# Reading an antibody interface on a helix-turn-helix protein

The surface covered by this antibody Fv is mostly helical, mixing charged side chains with nonpolar patches. It belongs to the target, a DNA-binding helix-turn-helix protein from Olsenella, whose sequence here may be a single domain.

Target: MSLQLKRIRKERGLTQRVMAEKLNVDWRTYGAWERGAHSISLAQAYECAEVLGCSIDEIAGHNTKKIYEDPYQAELNRCWNAMGERRKAALLVTARDAVMAERGDAQRNSLGEGVA

Starting design: VH: QVQLQQPGAELVKPGASVKLSCKASGYTSPYYFMHWVKQRPGRGLEWIGRIFFASGNTKYNEKFKSKATLTVDKPSSTAYMQLSSLTSEDSAVYYCARRIEIGFLEAFYWGQGTTVTVSS VL: QAVVTQESALTTSPGETVTLTCRSSTGAFKPYHRINWVQEKPDHLFTGLIGGTSNRAPGVPARFSGSLIGNKAALTITGAQTEDEAIYFCALRSGGDMVFGGGTKLTVL

Modelled complex:
């Protein structure tokens, strides 16, 4: 597993010196973290994530897709990421309506059990 | 439940210093940011700075860099902010706000605030 | 040195959908910007509603949602309730710094 610090930093348009400045560390120390010459602590990873606006999983190079155990959730995420804002809004309305309907079914089932 | 305990009020004299406490409970990990925020009537909210509890590393709003000092005491799960050289401009309510981040989940938990009154 | 701007006041009615907005002087929000929404009720009661731009905090009612719309961050209250009358602040976190907007006073009549 290799750290993704360099890639993410470049995507944000930051130099190593600016990154180090935002972290309050020496720029040579920060450079050593990117090269893998020195290990970083978990605390240092949290600080990097805060400056970069990303997750620790992203820094570690973890593919969070493999952590999902529910294939329906994984498919919903893929569809969501492929949509524009208008269609996302429409999908949310449908999802909220489905939640309301589910609550209604639970209430009818509870009332049916209570009538005896 | 995540809770932050702040003393309700501090009455201090001009020129003195005060050390405000924020005791955290209900979340045992030290991997979180504690933020401090100033509120004066009609002036909204001002971010003072933050400290990463596990490391003690700080970042400050430049406006407050010479006014505030943030520290932590790990055994007591308490964060501190010291305000120095107090003037009437420092009379305000000061909040701590604990930010917890696990993956992409993020939550802020606010203390009830400490009212600091600077008067002779 | 971003300046974050919010509506000063909005009025809605119970059951209505209302959207509060938040914008930065530096332009559109990027995916790596983090927007927080905080509710202030009387006696300085602050409750974090939304973190990470769209993540509802534990215990926050589902009627609250956060999103990005165009150049702005948005807090949407779907089916506003009278207890939602409060001041709402957005906060931008970027590069390790944090900046608050001026707050929106929401009145529910």
């Amino acid at each position: 597993m290799s750290l993704q610090l360099k890639r993410i930093r470049k995507e944000r348009g930051l130099t190593q010196r600016v990154m180090a400045e935002k972290l309050n560390v020496d720029w040579r120390t920060y450079g050593a973290w990117e090269r893998g010459a020195h290990s970083i602590s978990l605390a240092q990873a949290y600080e990097c994530a805060e400056v970069l606006g990303c997750s620790i999983d992203e820094i570690a190079g973890h593919n969070t897709k493999k952590i999902y155990e529910d294939p329906y959730q994984a498919e919903l995420n893929r569809c969501w990421n492929a949509m524009g804002e208008r269609r996302k809004a429409a999908l949310l309305v449908t999802a909220r309506d489905a939640v309301m309907a589910e609550r209604g079914d639970a209430q009818r089932n509870s009332l049916g059990e209570g009538v005896a | 439940q995540v809770q932050l305990q702040q003393p309700g009020a501090e009455l201090v004299k001009p020129g003195a210093s005060v050390k405000l406490s924020c005791k955290a409970s209900g979340y045992t990990s030290p991997y979180y940011f504690m933020h401090w925020v100033k509120q004066r009537p009609g002036r909204g909210l001002e971010w003072i700075g933050r400290i990463f509890f596990a490391s003690g590393n700080t970042k400050y709003n430049e406006k407050f860099k010479s006014k505030a000092t943030l520290t932590v005491d790990k055994p007591s799960s308490t964060a501190y902010m010291q305000l120095s050289s107090l003037t009437s401009e420092d009379s305000a309510v000061y909040y701590c706000a604990r930010r917890i981040e696990i993956g992409f989940l993020e939550a802020f938990y606010w203390g009830q605030g400490t009212t600091v009154t600077v008067s002779s | 040195q971003a300046v974050v701007t919010q509506e000063s006041a909005l009025t809605t009615s119970p059951g209505e959908t209302v959207t509060l907005t938040c914008r930065s002087s530096t332009g559109a929000f990027k995916p790596y910007h983090r927007i927080n929404w905080v509710q202030e009720k009387p006696d300085h009661l602050f409750t974090g509603l939304i973190g990470g731009t769209s993540n509802r905090a534990p215990g926050v009612p589902a009627r609250f949602s956060g999103s990005l719309i165009g150049n702005k961050a948005a807090l949407t209250i779907t089916g506003a309730q009278t207890e939602d009358e409060a001041i709402y602040f957005c906060a931008l976190r970027s590069g390790g710094d944090m900046v608050f907007g001026g707050g929106t006073k929401l009145t529910v009549l």

All structures and mutation effects here come from computational prediction, not from measurement. Numbering runs sequentially along each chain. Antibody residues are marked heavy or light, and all others belong to the target.

At the start, heavy Tyr31, Phe33 and Phe52 cover a helical stretch made of Leu42, Ala43, Tyr46 and Glu50. Heavy Arg50 forms a salt bridge with Glu47, heavy Arg99 and light Arg93 pair with Glu50, and light Tyr32 rests against Arg12. Each mutant is built on, and compared with, the best design so far, called the incumbent.

## Mutant 1

What does light Gly95→Glu do in CDR-L3?

Result: Predicted binding is weaker, and the starting design remains the incumbent.

The glycine only grazes Lys22 and Val51. Glutamate might seem a good partner for the lysine, but the mutant cannot be placed reliably on the target. One possible reason is that its charge sits poorly beside nonpolar Val51 and acidic Glu50.

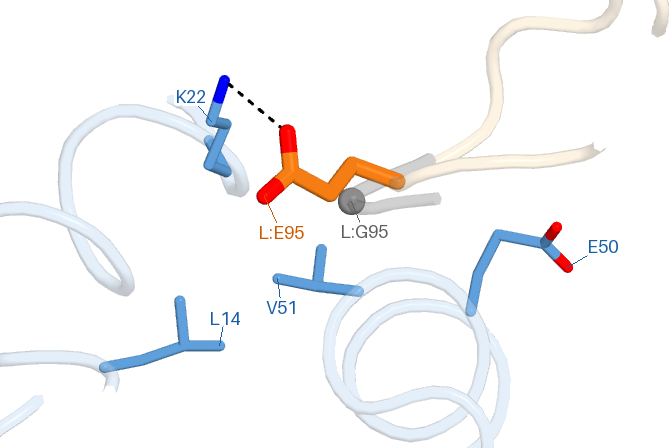
Light Gly95→Glu near Leu14, Lys22, Glu50 and Val51, with the old side chain in gray, the new one in orange and target residues in blue. In every panel, a dashed line is a polar contact in that particular model; only those that persist from model to model count as bonds in the text.

## Mutant 2

How does heavy Ser29→Phe + Phe52→Leu + Glu101→Ile + Phe104→Tyr fare?

Result: The combination is computed to be favorable and becomes the incumbent.

In CDR-H3, heavy Glu101 has no steady contact, whereas isoleucine lies against Tyr46. Heavy Phe29 in CDR-H1 brushes the same ring, which serine does not. In CDR-H2, heavy Leu52 keeps the phenylalanine's contact with Ala43 but trades Tyr46 for Glu47. Neither residue at heavy 104 engages the target steadily.

The pose shifts, adding a hydrogen bond from heavy Lys59 to the Lys22 backbone and bringing light Tyr32 against Leu14 and Leu52. Covering Tyr46 and removing a negative charge near an acidic helix could both help, but no single mutation can be credited.

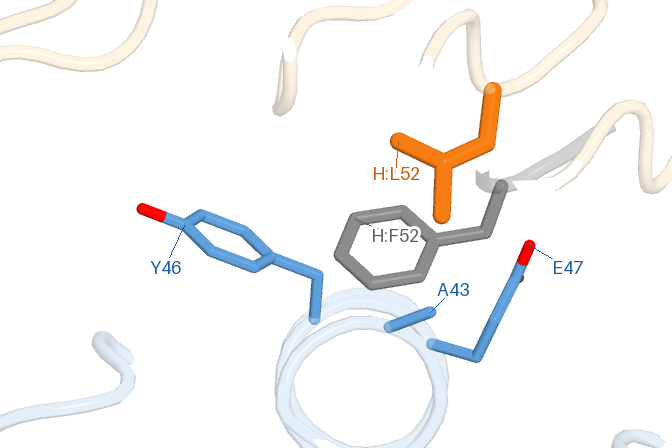
Heavy Phe52→Leu with Ala43, Tyr46 and Glu47.

## Mutant 3

What follows from heavy Phe33→Thr in CDR-H1?

Result: Predicted affinity is far lower, so the incumbent stays.

In the incumbent, the phenylalanine ring lies across Tyr46 and Glu50. With threonine, the complex has no dependable predicted arrangement. A short, polar side chain probably cannot replace the broad ring in the middle of the interface.

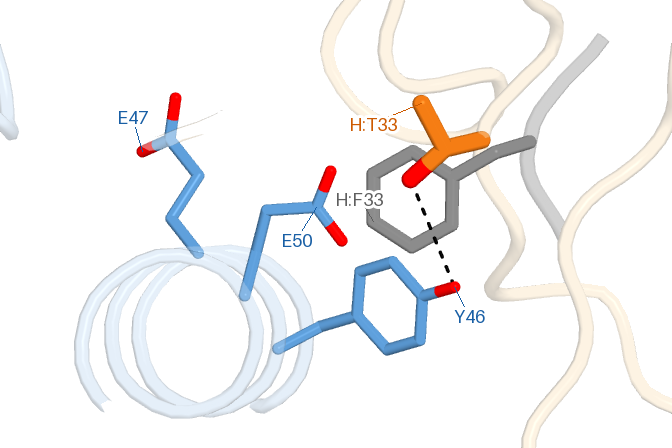
Heavy Phe33→Thr with Tyr46, Glu47 and Glu50.

## Mutant 4

What is the effect of light Gly95→Leu?

Result: This mutation is expected to enhance affinity, and it is carried forward in the new incumbent.

Glycine makes only glancing contact with Glu50 and Val51, while leucine settles among Leu14, Lys22 and Val51. The pose shifts and light Tyr32 loses Leu52, evidently an affordable cost. Set beside the earlier glutamate, this suggests a site suited to nonpolar bulk. Lysine can contribute to such a site through its long hydrocarbon stem.

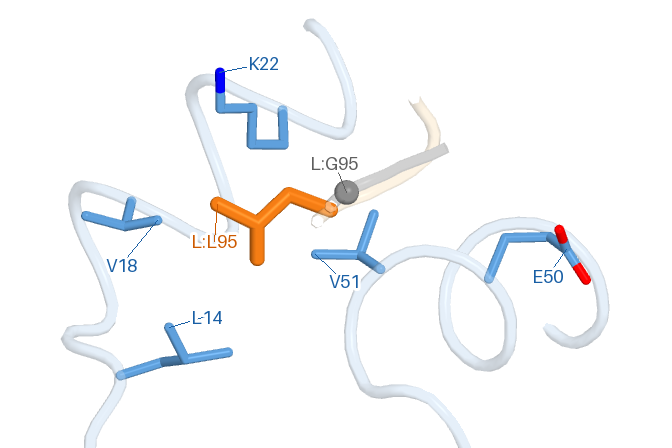
Light Gly95→Leu with Leu14, Val18, Lys22, Glu50 and Val51.

## Mutant 5

What comes of heavy Tyr31→Trp + heavy Ser55→Lys + light Arg34→Leu + light Asn55→Tyr?

Result: The set is predicted to be strongly deleterious and is not kept.

Heavy Trp31 covers Leu42, Ala43 and Tyr46 as the tyrosine does, and heavy Lys55 makes fuller contact with Ala43 than serine. Light Leu34 still touches Gly53 but lacks the arginine's hydrogen bond to its backbone. Light 55 has no steady contact either way.

In the shifted pose, heavy Leu52 moves from Glu47 to Tyr46 and heavy Tyr104 reaches Glu58. The hydrogen bonds from heavy Asn57 to Glu47 and from heavy Lys59 to the Lys22 backbone disappear. Lost hydrogen bonds may outweigh the added packing, though the blame cannot be assigned to one mutation.

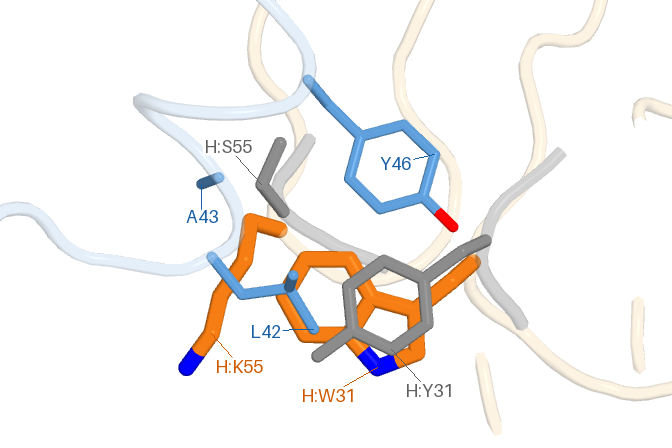
Heavy Tyr31→Trp and Ser55→Lys with Leu42, Ala43 and Tyr46, the old binder laid onto the new pose.

## Mutant 6

How does the design respond to heavy Tyr31→Glu + heavy Asn57→Ser + heavy Arg99→Trp + light Tyr32→Asn?

Result: Predicted binding is much weaker, and the incumbent stands.

Every replaced residue has a role. Heavy Tyr31 covers Leu42, Ala43 and Tyr46, heavy Asn57 hydrogen-bonds to Glu47, heavy Arg99 pairs with Glu50, and light Tyr32 lies on Arg12 and Leu14. The mutant's placement is too uncertain to read new contacts. Losing both tyrosine rings and a salt bridge plausibly removes too much support, but the effects cannot be separated.

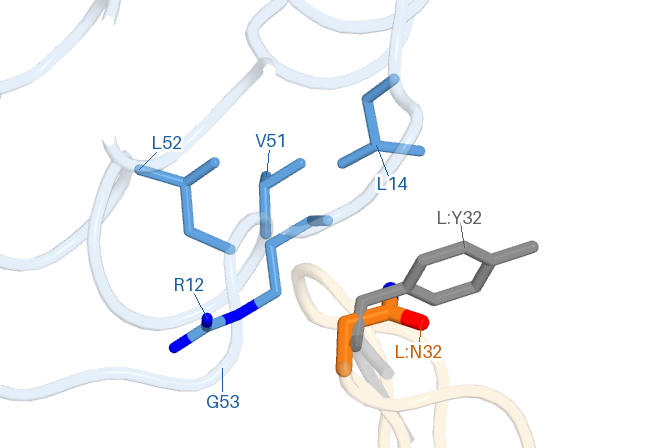
Light Tyr32→Asn with Arg12, Leu14, Val51, Leu52 and Gly53, the mutant laid onto the incumbent's pose.

## Mutant 7

What happens with heavy Tyr104→Val in CDR-H3?

Result: The change is computed to be unfavorable and is dropped.

Tyrosine just reaches Thr64, and valine has no steady contact. So faint a touch does not readily explain the outcome. The ring may support the shape of the loop, but the contacts do not establish this.

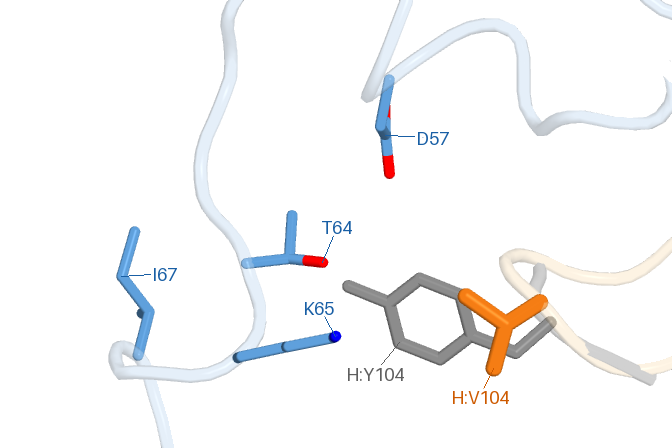
Heavy Tyr104→Val with Asp57, Thr64, Lys65 and Ile67.

## Mutant 8

What does heavy Tyr31→Ala do?

Result: It is expected to reduce affinity sharply, leaving the incumbent in place.

Alanine retains contact with Tyr46 but gives up Leu42 and Ala43, and the pose shifts. The likely lesson is that this patch needs a side chain large enough to span it. Tryptophan also spans it in mutant 5, but the accompanying mutations leave its merit unknown.

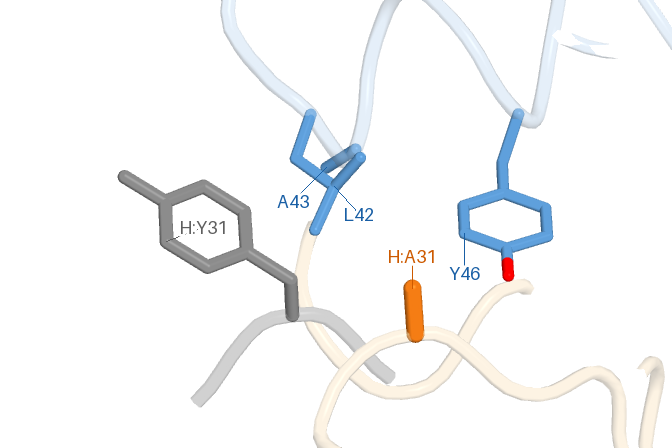
Heavy Tyr31→Ala with Leu42, Ala43 and Tyr46.

## Mutant 9

Does light Asn55→Arg in CDR-L2 make a difference?

Result: The mutation is predicted to be neutral, and the incumbent is retained.

Asparagine has no steady target contact. Arginine comes close to Lys65, another positive charge, without an evident penalty. At the rim of the interface, water may screen the charges and flexible side chains can move apart.

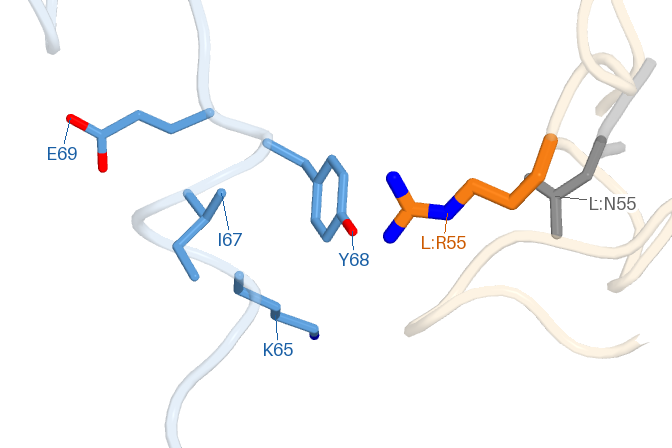
Light Asn55→Arg with Lys65, Ile67, Tyr68 and Glu69.

## Mutant 10

How does light Arg34→Ser in CDR-L1 fare?

Result: Predicted affinity falls steeply, so the arginine stays.

Light Arg34 sits near the like charge of Arg12, which could look like a flaw. Yet it also lies against Gly53 and hydrogen-bonds to its backbone. Serine makes no steady contact, the pose shifts, and light Pro31 loses its hold on Arg12. The backbone bond and packing appear to outweigh any repulsion, consistent with mutant 5, where leucine also lacks that bond.

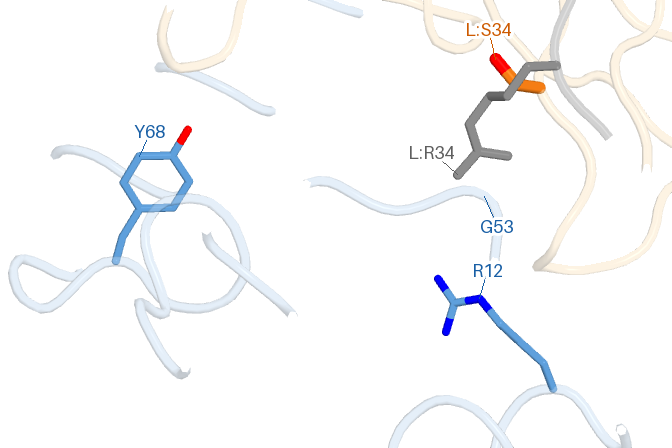
Light Arg34→Ser with Arg12, Gly53 and Tyr68.

## Mutant 11

What is the outcome of heavy Phe33→Lys + light Tyr32→Asp + light Leu95→Trp + light Asp97→Trp?

Result: Together these are computed to be highly unfavorable, and none is kept.

No reliable binding mode emerges. Charged residues replace the heavy Phe33 ring on Tyr46 and Glu50 and the light Tyr32 ring on Arg12 and Leu14. Tryptophans replace light Leu95, which nestles among Leu14, Lys22 and Val51, and light Asp97, which skims Lys22. Lost packing and crowding are both possible causes.

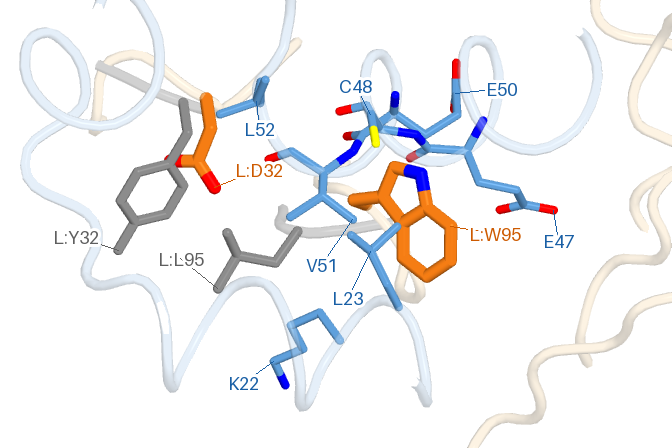
Light Leu95→Trp and Tyr32→Asp with Lys22, Leu23, Glu47, Cys48, Glu50, Val51 and Leu52, the mutant laid onto the incumbent's pose.

## Mutant 12

What about heavy Phe33→Leu + heavy Arg50→Lys + heavy Tyr104→Trp + light Leu95→Asp?

Result: Predicted binding is far weaker than for the incumbent, which remains.

The heavy mutations look conservative, but they alter the ring on Tyr46 and Glu50, the salt-bridge partner of Glu47 and the slight touch on Thr64. Light Asp95 brings an acid to the Leu14, Lys22 and Val51 site, recalling mutant 1. With the mutant's position on the target unresolved, that acid is only one suspect.

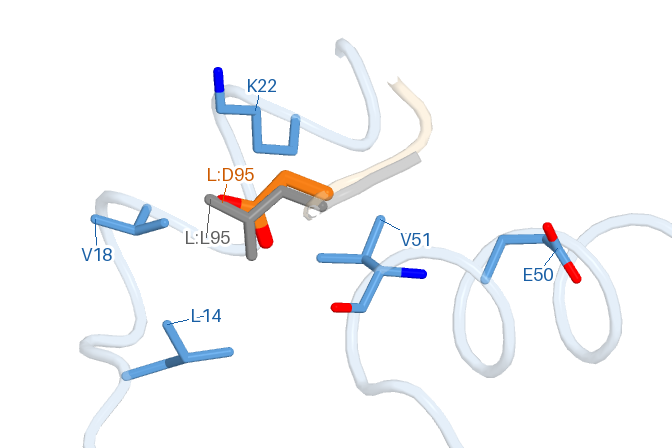
Light Leu95→Asp with Leu14, Val18, Lys22, Glu50 and Val51, the mutant laid onto the incumbent's pose.

## Mutant 13

What is the effect of light Asn55→Lys?

Result: Predicted affinity is essentially unchanged, and the incumbent keeps its asparagine.

Neither side chain contacts the target steadily. Together with the arginine mutant, this suggests that a positive charge here has little bearing on the interface.

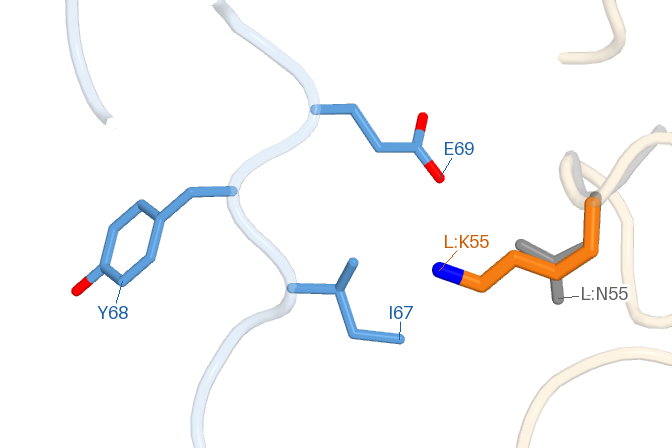
Light Asn55→Lys with Ile67, Tyr68 and Glu69.

## Mutant 14

What follows from heavy Phe33→Tyr + heavy Leu52→Tyr + light Arg93→Leu + light Leu95→Ala?

Result: The combination is expected to reduce affinity greatly and does not replace the incumbent.

Heavy Tyr33 hydrogen-bonds to Glu47 and lies against Glu47, Glu50 and Val51, leaving Tyr46. Heavy Tyr52 keeps the leucine's partners, Ala43 and Glu47, and adds hydrogen bonding. Light Leu93 loses the salt bridge to Glu50, and light Ala95 retains Leu14 and Lys22 but not Val51.

As the pose shifts, heavy Arg50 exchanges its Glu47 salt bridge for a hydrogen bond to the Lys22 backbone, which heavy Lys59 releases. Heavy Asn57 bonds to the Leu23 backbone, and heavy Phe29 settles on Tyr46 as heavy Ile101 leaves it. The new hydrogen bonds seem not to repay the lost salt bridges and packing, though no mutation is tested alone.

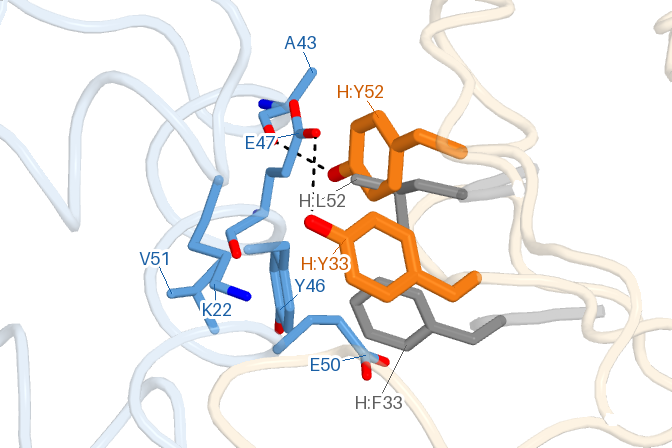
Heavy Phe33→Tyr and Leu52→Tyr with Lys22, Ala43, Tyr46, Glu47, Glu50 and Val51, the old binder laid onto the new pose.

## What this target wants from a binder

The best design is mutant 4, carrying heavy Ser29→Phe + Phe52→Leu + Glu101→Ile + Phe104→Tyr and light Gly95→Leu. Its interface is modelled with confidence, and its predicted binding is far stronger than that of the starting design.

Final design: VH: QVQLQQPGAELVKPGASVKLSCKASGYTFPYYFMHWVKQRPGRGLEWIGRILFASGNTKYNEKFKSKATLTVDKPSSTAYMQLSSLTSEDSAVYYCARRIIIGYLEAFYWGQGTTVTVSS VL: QAVVTQESALTTSPGETVTLTCRSSTGAFKPYHRINWVQEKPDHLFTGLIGGTSNRAPGVPARFSGSLIGNKAALTITGAQTEDEAIYFCALRSLGDMVFGGGTKLTVL

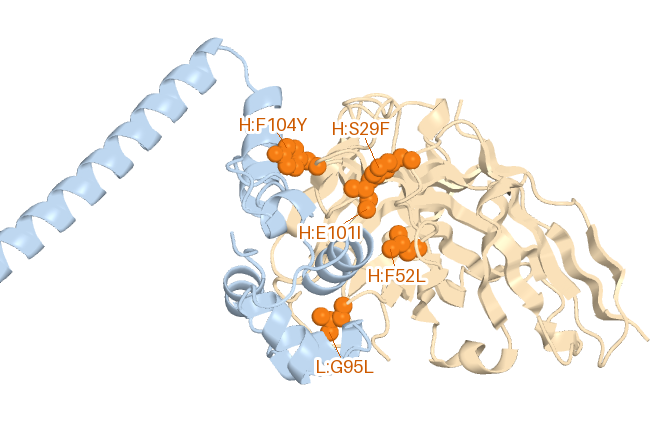
The whole final complex, with the target in pale blue, the binder in pale orange and side chains that differ from the start as orange spheres.

The predictions favor aromatic cover on the target helix: tyrosine at heavy 31 over Leu42, Ala43 and Tyr46, and phenylalanine at heavy 33 over Tyr46 and Glu50. They favor leucine at light 95 for the site formed by Leu14, Lys22 and Val51, and arginine at light 34 to reach the Gly53 backbone. Single mutations support each of these choices, as well as tyrosine over valine at heavy 104.

The best design also meets Glu47 with heavy Arg50 and Asn57, Glu50 with heavy Arg99 and light Arg93, and the Lys22 backbone with heavy Lys59. Heavy Leu52, heavy Ile101, light Pro31 and light Tyr32 complete the packing. None of these is tested alone, so their individual worth is less certain.

The predictions argue against small residues at heavy 31, heavy 33 or light 34, against an acid at light 95 and, more tentatively, against giving up the salt bridges to the glutamates. Adding positive charge at light 55 offers no predicted gain.